An arginine, flanked by a leucine and a proline, sat on one strand of the target, an Hsp20/alpha crystallin family protein from Exilibacterium tricleocarpae. Around it lay further strands, a loop carrying both kinds of charge, and a leucine-rich helical region. The binder was a nanobody of 121 residues.

Target sequence: MMAMTTSLSALMKSLLRLDAESHRGVAWQPLADIYRGENEWLLKVELAGVRAEDLQLRPQGRRLLLRGLRRDQLAPCIHISQSMEIAYNRFERVFDFAFDVEAARIETEYRDGMLYIHLRVGDIR

Starting nanobody: QVQLVETGGGLVQPGGSLRLSCAASGFTFSDYDMGWARQVPGKGLEWVSYIQILGLKFYQDSVKGRFTISRDNAKSTVYLQMNSLKPEDTAVYYCATRPDWWDPGSEPDSWGQGTQVTVSS

Modelled complex:
């Protein structure tokens, strides 16, 4: 184990698909519906084609940061592009709130390309 | 400084269960995604499961429905409950932090020494 740092790090990056698919620019912003209740919020985010391992959700103060990568897995294309509307590669969406998201109770579910985020803000917290 | 210590491995018969634990120290555990990888003889190293700081989970297809990942931030511990174990689950299991490509200087780039799981009659 001790002498595995370089080899293991490269393998870990490969397992997380961070190497050749990663780039610095944000290419698109996911569409989202936002529902508000008395002390709770439901966010519904469309991420068709995004794998769970390629998305990341982080609280930062009053912000909820969603980011990740949608990979274009279309193998060899022998045709000329006729119409190109679907965005791929890095995405980012920031949700701003009037309360400290880091203090909120958050539950998430991801299925069928749809991310559901429940935020509850209350005295119990 | 960063330490990840896996426990809970062992020899178990097919169909049995094991619960792996990973005790973490030297960093703010609640700020990092955590996961389990395994080194399977003949197949190399692969991710088994990981859990994000807000609870999003990933499972390799071969373990879905049988393995459950969880974390306890108060104890700085991540768990892998392995049920219905099969001989092909035999591997060294490693606990690891998941690299954060959006904030690369913030994560500890480390993993533990591993714990052996052997499923054999």
């Amino acid at each position: 184990m001790m002498a595995m740092t370089t080899s293991l790090s490269a393998l870990m990056k490969s397992l997380l698909r961070l190497d050749a698919e990663s780039h610095r620019g944000v290419a698109w912003q996911p569409l989202a519906d936002i529902y508000r209740g008395e002390n709770e919020w439901l966010l519904k985010v469309e991420l068709a084609g995004v794998r769970a391992e390629d998305l990341q959700l982080r609280p930062q103060g009053r912000r909820l940061l969603l980011r990740g990568l949608r990979r274009d897995q279309l193998a060899p294309c022998i045709h000329i592009s006729q119409s190109m509307e679907i965005a791929y590669n890095r995405f980012e969406r920031v949700f701003d709130f009037a309360f400290d998201v880091e203090a909120a109770r958050i539950e998430t579910e991801y299925r069928d390309g749809m991310l559901y985020i429940h935020l509850r803000v209350g005295d119990i917290r | 400084q960063v330490q990840l210590v896996e426990t809970g491995g062992g020899l178990v018969q097919p169909g049995g269960s094991l619960r792996l634990s990973c005790a973490a120290s030297g960093f703010t555990f609640s700020d990092y995604d955590m996961g389990w990888a395994r080194q399977v003889p003949g197949k190399g190293l692969e991710w088994v499961s990981y859990i994000q700081i807000l609870g999003l989970k990933f499972y390799q297809d071969s373990v879905k429905g049988r393995f459950t990942i969880s974390r306890d931030n108060a104890k700085s511990t991540v768990y892998l409950q392995m049920n219905s174990l099969k001989p092909e689950d035999t591997a060294v299991y490693y606990c690891a932090t998941r690299p954060d490509w959006w904030d690369p200087g913030s994560e500890p780039d480390s993993w533990g020494q591993g714990t052996q799981v052997t499923v054999s009659s």

All structures and effects on binding described here came from computation, and none from laboratory measurement. Residues are numbered sequentially along each chain. Each design was made from the parent sequence, the best one up to that point, and compared with it.

Against the starting sequence, the D33N+G55S+R98K variant lost on predicted affinity. The mutations touched each of the binder's CDR loops, removing a negative charge from CDR1, adding a small side chain to CDR2 and exchanging one basic residue for another in CDR3. Neither sequence could be placed reliably on the target, so no contact explained the loss. The parent stayed.

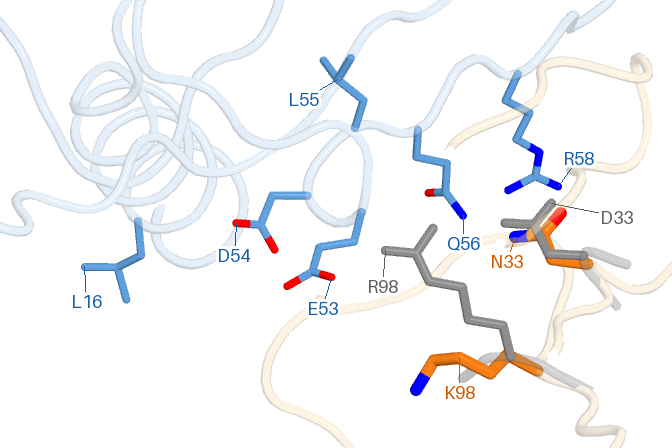
R98K and D33N are shown near target residues L16, E53, Q56 and R58, with old side chains gray, new ones orange and the target blue. Each close-up shows one of several predicted models, with close polar atoms joined by dashes; the discussion ignores those that don't recur across predictions.

Against the parent sequence, R98P likely won on binding in the model, and it was carried forward. The nanobody now had a defined pose, although the new CDR3 proline made no lasting contact with the target. Proline restricts the backbone and may have shaped the loop usefully in this background, but the contacts offered no direct explanation.

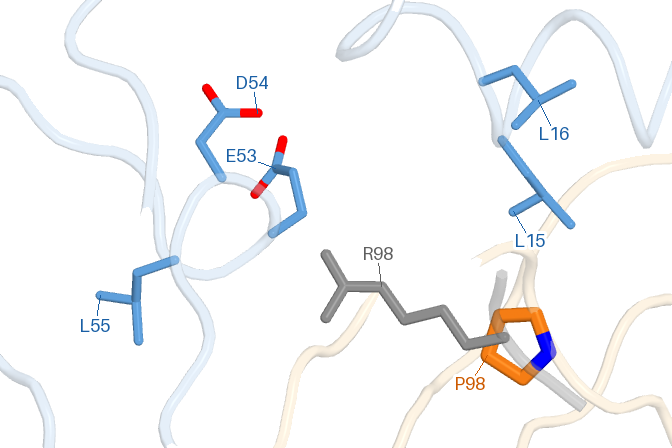
R98P is shown with target residues L15, L16, E53, D54 and L55.

The predicted effect of L54D was that binding got much weaker. In the parent, this CDR2 leucine had rested against target L57, R58, P59 and I106, whereas the variant had no dependable pose. Despite the arginine, that patch was mostly hydrocarbon, and it probably offered little compensation for stripping water from a carboxylate. The leucine was kept.

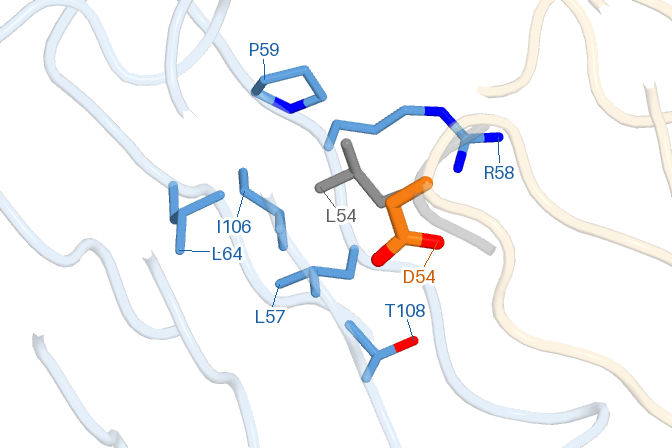
L54D is overlaid on the parent's pose beside target L57, R58, P59 and I106.

With D33I+D100Y, computed binding went down sharply, and the design was dropped. Binder D33 in CDR1 had formed a salt bridge with target R58, and D100 in CDR3 had hydrogen-bonded to target Q56. After the mutations, the model could not settle on a complex. Isoleucine cannot pair with an arginine's charge, which made it a plausible cause, but its effect was not separated from that of the tyrosine.

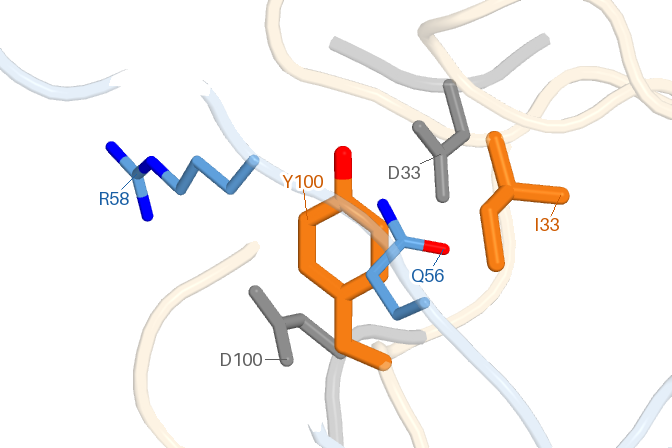
D33I and D100Y are shown with target Q56 and R58.

Y50L+G55K+P99S greatly reduced predicted binding relative to the parent sequence. In CDR2, Y50 had only grazed target L15, and G55 had brushed target T108. P99 in CDR3 had been more firmly engaged, lying on helical M12 and L16 of the target. A flexible, polar serine may have suited that oily surface poorly, or lysine may have crowded the space left by glycine. With no credible pose to distinguish these possibilities, the design was set aside.

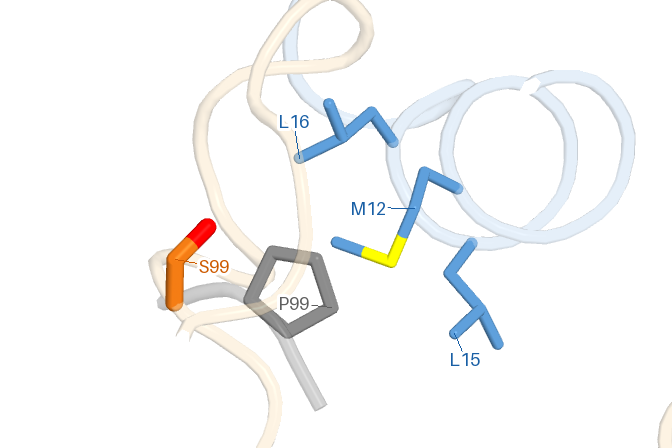
P99S is superimposed on the parent's pose near target M12, L15 and L16.

The G55Y+W101N+W102F variant lost heavily to the parent sequence on predicted affinity. Binder W101 had covered target L18, D19 and L69, while W102 had lain against target R67, G68 and R90. Tryptophan's broad ring can pack on both aliphatic side chains and arginines, and both CDR3 replacements offered less surface. Tyrosine also added bulk where G55 had skimmed target T108. The pose became uncertain, no single mutation could be blamed, and none was kept.

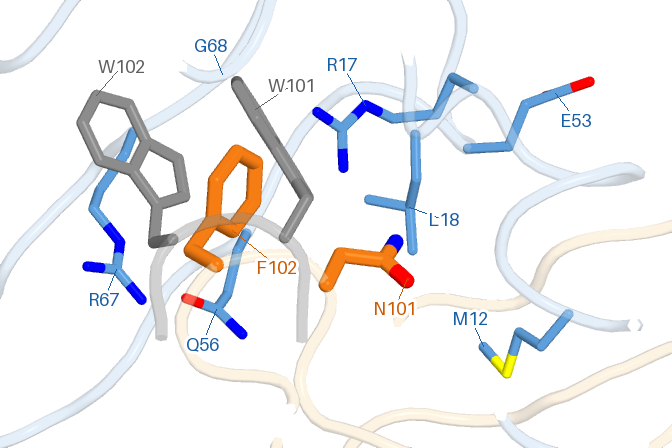
W101N and W102F are shown with target residues including L18, Q56, R67 and G68.

Against the parent sequence, F58A likely won on binding by a large computed margin, and it became the new parent. The CDR2 phenylalanine had leaned on target E53, and the alanine fitted against both A52 and E53 of that loop. Binder D61, in the framework, gained a salt bridge with target R51, although binder K64 also came near that like-charged arginine and binder L54 lost its contact with target R58. Removing the ring probably let this face of the nanobody sit closer to the loop.

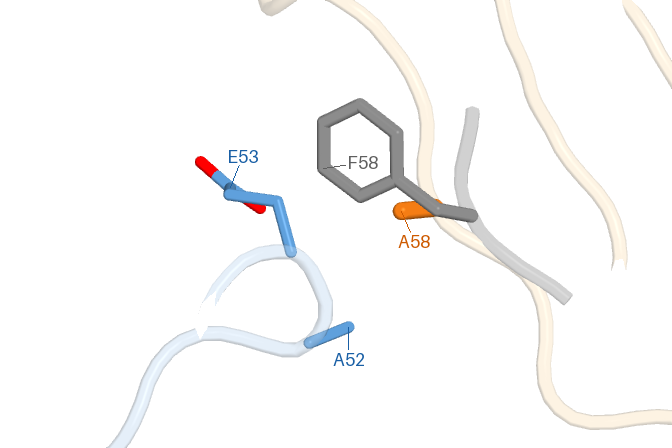
F58A is shown beside target A52 and E53.

The modelled effect of D33Y+W102H+D109S was that binding got far weaker. The mutations took away the D33 salt bridge to target R58, the tryptophan that now lay on target Q56, R67 and G68, and a hydrogen bond from D109 in CDR3 to target S9. No reliable pose remained, and the parent stood. Binder positions 33 and 102 had each now appeared in two unfavorable designs, though always alongside other changes.

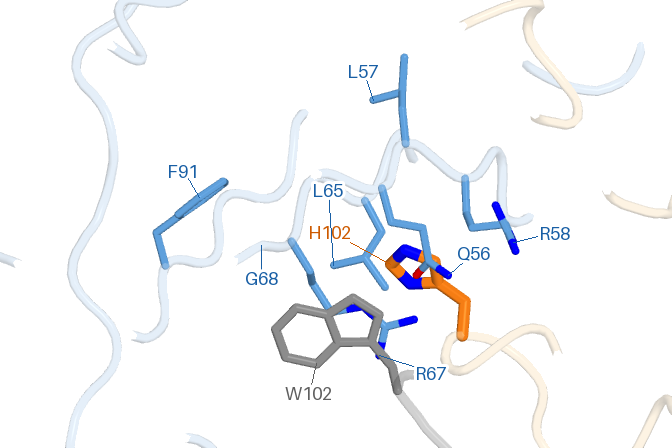
W102H is laid onto the parent's pose near target Q56, R67 and G68.

With D109T alone, predicted binding stayed about where it was. The threonine gave up the hydrogen bond to target S9 and found no regular partner, and binder P99 lost its packing against target K13. These contacts therefore seemed dispensable, as can happen when water readily replaces a surface interaction. The mutation was not adopted.

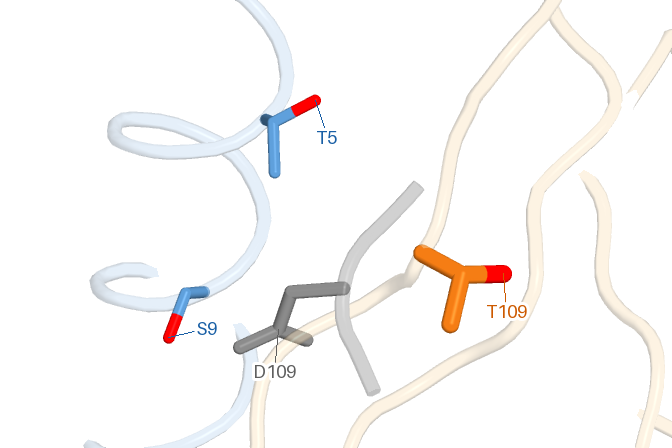
D109T is shown with target T5 and S9.

L54P severely reduced computed binding relative to the parent sequence. The binder's leucine had been nestled against target L57, P59 and I106, with its backbone hydrogen-bonded to target T108. Proline has a shorter reach, lacks an amide hydrogen and constrains the chain, so it may have disturbed both the packing and the backbone pairing. As with aspartate here, no convincing pose emerged, and leucine was retained.

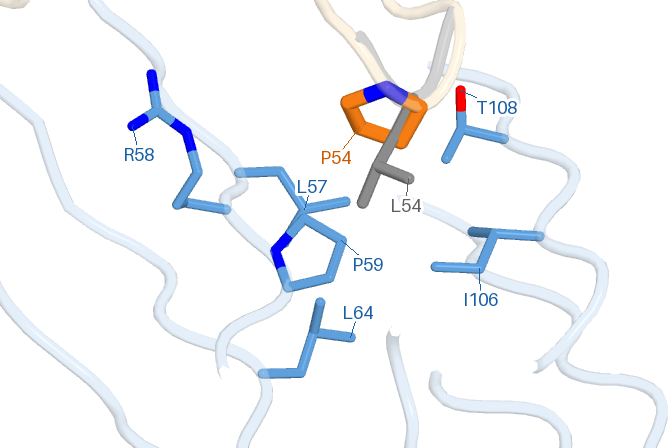
L54P is shown with target L57, P59, I106 and T108.

Against the parent sequence, the Y50D+D109T variant roughly tied on predicted affinity. By this stage, binder Y50 lay against target E53 and hydrogen-bonded to its backbone. Aspartate kept neither interaction, and T109 again let go of target S9. Binder L56 gained packing on target L55, while binder L45 and W101 lost target L11 and L18, respectively. Since D109T alone had been neutral, the tyrosine also appeared expendable. The parent was unchanged.

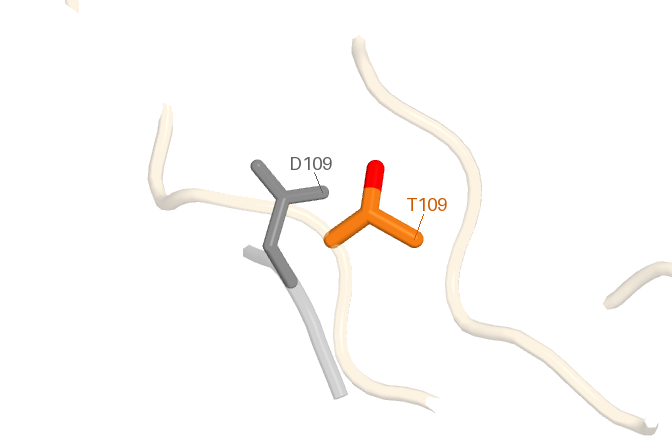
D109T is shown with the parent laid onto the variant's pose, with no target residue near enough to draw.

Y50T+D109G likely won on predicted binding against the parent sequence, and both mutations were carried forward. T50 traded the tyrosine's contacts with target E53 for a light touch on L16, and G109 traded the hydrogen bond to target S9 for one on L8. Binder L56 picked up target L55, but it had done so in the preceding tie too, and binder L45 lost target L8. Small, uncharged residues may have been easier to accommodate beside the helical leucines, though the contacts did not clearly explain the gain or assign it to either mutation.

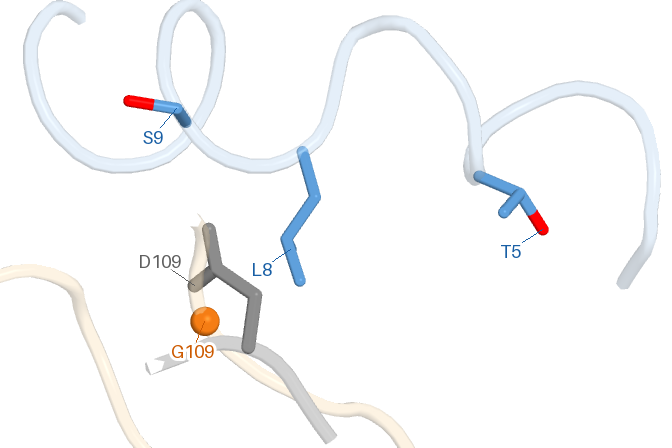
D109G is shown with target T5, L8 and S9.

The expected effect of L56W+P108L was that binding got much weaker. Binder L56 in CDR2 had fitted among target L55, L57, T108 and L115 and made a backbone hydrogen bond to T108. Binder P108 in CDR3 had only just reached target S9. Tryptophan may have been too large for the leucine's niche, although losing the proline could also have reshaped CDR3. The variant could not be positioned with confidence and was discarded.

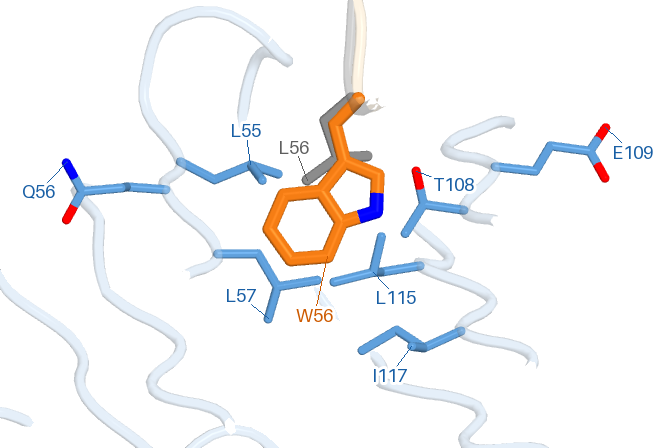
L56W is overlaid on the parent's pose among target L55, L57, T108 and L115.

With Y59F+P98R+D100F, predicted binding went up, and this design became the parent sequence. Binder position 59 had no persistent target contact before or after. The restored R98 gave up the proline's packing on target M12, and F100 lay against target Q56 in place of the aspartate's hydrogen bond.

The pose also shifted. Binder D31 gained a backbone hydrogen bond to target R58, while W102 bonded to the backbone of target E53 and packed on D54. Binder W47, I53 and L56 lost contact with target L15, R58 and L55, respectively. The gain may have come from this rearrangement, and no mutation could be credited alone. It did show that proline at 98 was not essential and that a ring could be tolerated at 100.

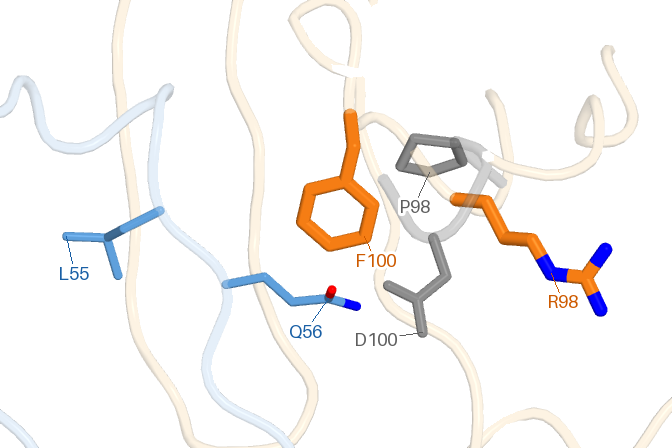
D100F and P98R are shown near target L55 and Q56, with the parent laid onto the variant's pose.

D31L reduced predicted binding relative to the parent sequence and was not kept. The backbone hydrogen bond from this CDR1 position to target R58 survived, but the pose moved. Binder Q52 gained packing on target Q56, while D33 lost its salt bridge to target R58 and W102 lost its bond to the backbone of target E53. The aspartate's charge may have helped hold CDR1 near the arginine, even though its direct bond used the backbone.

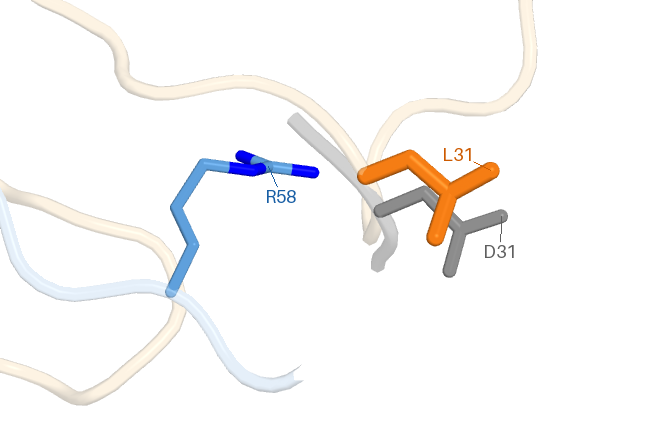
D31L is shown with target R58.

The best design overall was thus the one produced by Y59F+P98R+D100F. It differed from the start by Y50T+F58A+Y59F+D100F+D109G, had far stronger predicted binding, and was modelled with a confident interface.

Final nanobody: QVQLVETGGGLVQPGGSLRLSCAASGFTFSDYDMGWARQVPGKGLEWVSTIQILGLKAFQDSVKGRFTISRDNAKSTVYLQMNSLKPEDTAVYYCATRPFWWDPGSEPGSWGQGTQVTVSS

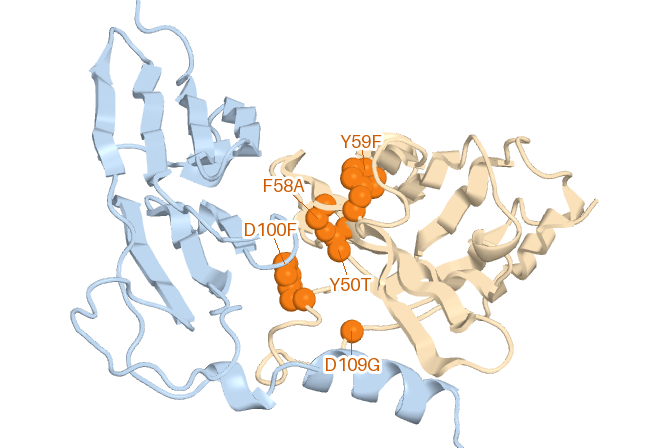
The whole final complex is shown with the target pale blue, the binder pale orange and side chains that differ from the start as orange spheres.

Against this target, the predictions favored leucine at binder position 54, packed on target L57, R58, P59 and I106 with its backbone bonded to T108. They favored alanine over phenylalanine at binder 58, beside the loop where binder D61 paired with target R51, and aspartate over leucine at binder 31, near target R58. Single mutations supported each of these preferences.

Evidence from combined mutations was less direct. It favored keeping binder D33 for target Q56 and R58, binder L56 for target L57, T108 and L115, binder W101 for helical L15 and L16, and binder W102 for the surface spanning target E53 to L55, R67 and G68. Small, neutral residues at binder 50 and 109 and phenylalanine at 100 accompanied predicted gains. Framework L45, Y94 and W111 also covered the target's helical region, and binder D103 paired with target R67, but these were never varied. The predictions argued most clearly against aspartate or proline at binder 54 and, more tentatively, against added bulk at 55 or 56, smaller replacements for the CDR3 tryptophans, and loss of the acidic side chains facing the target's R58.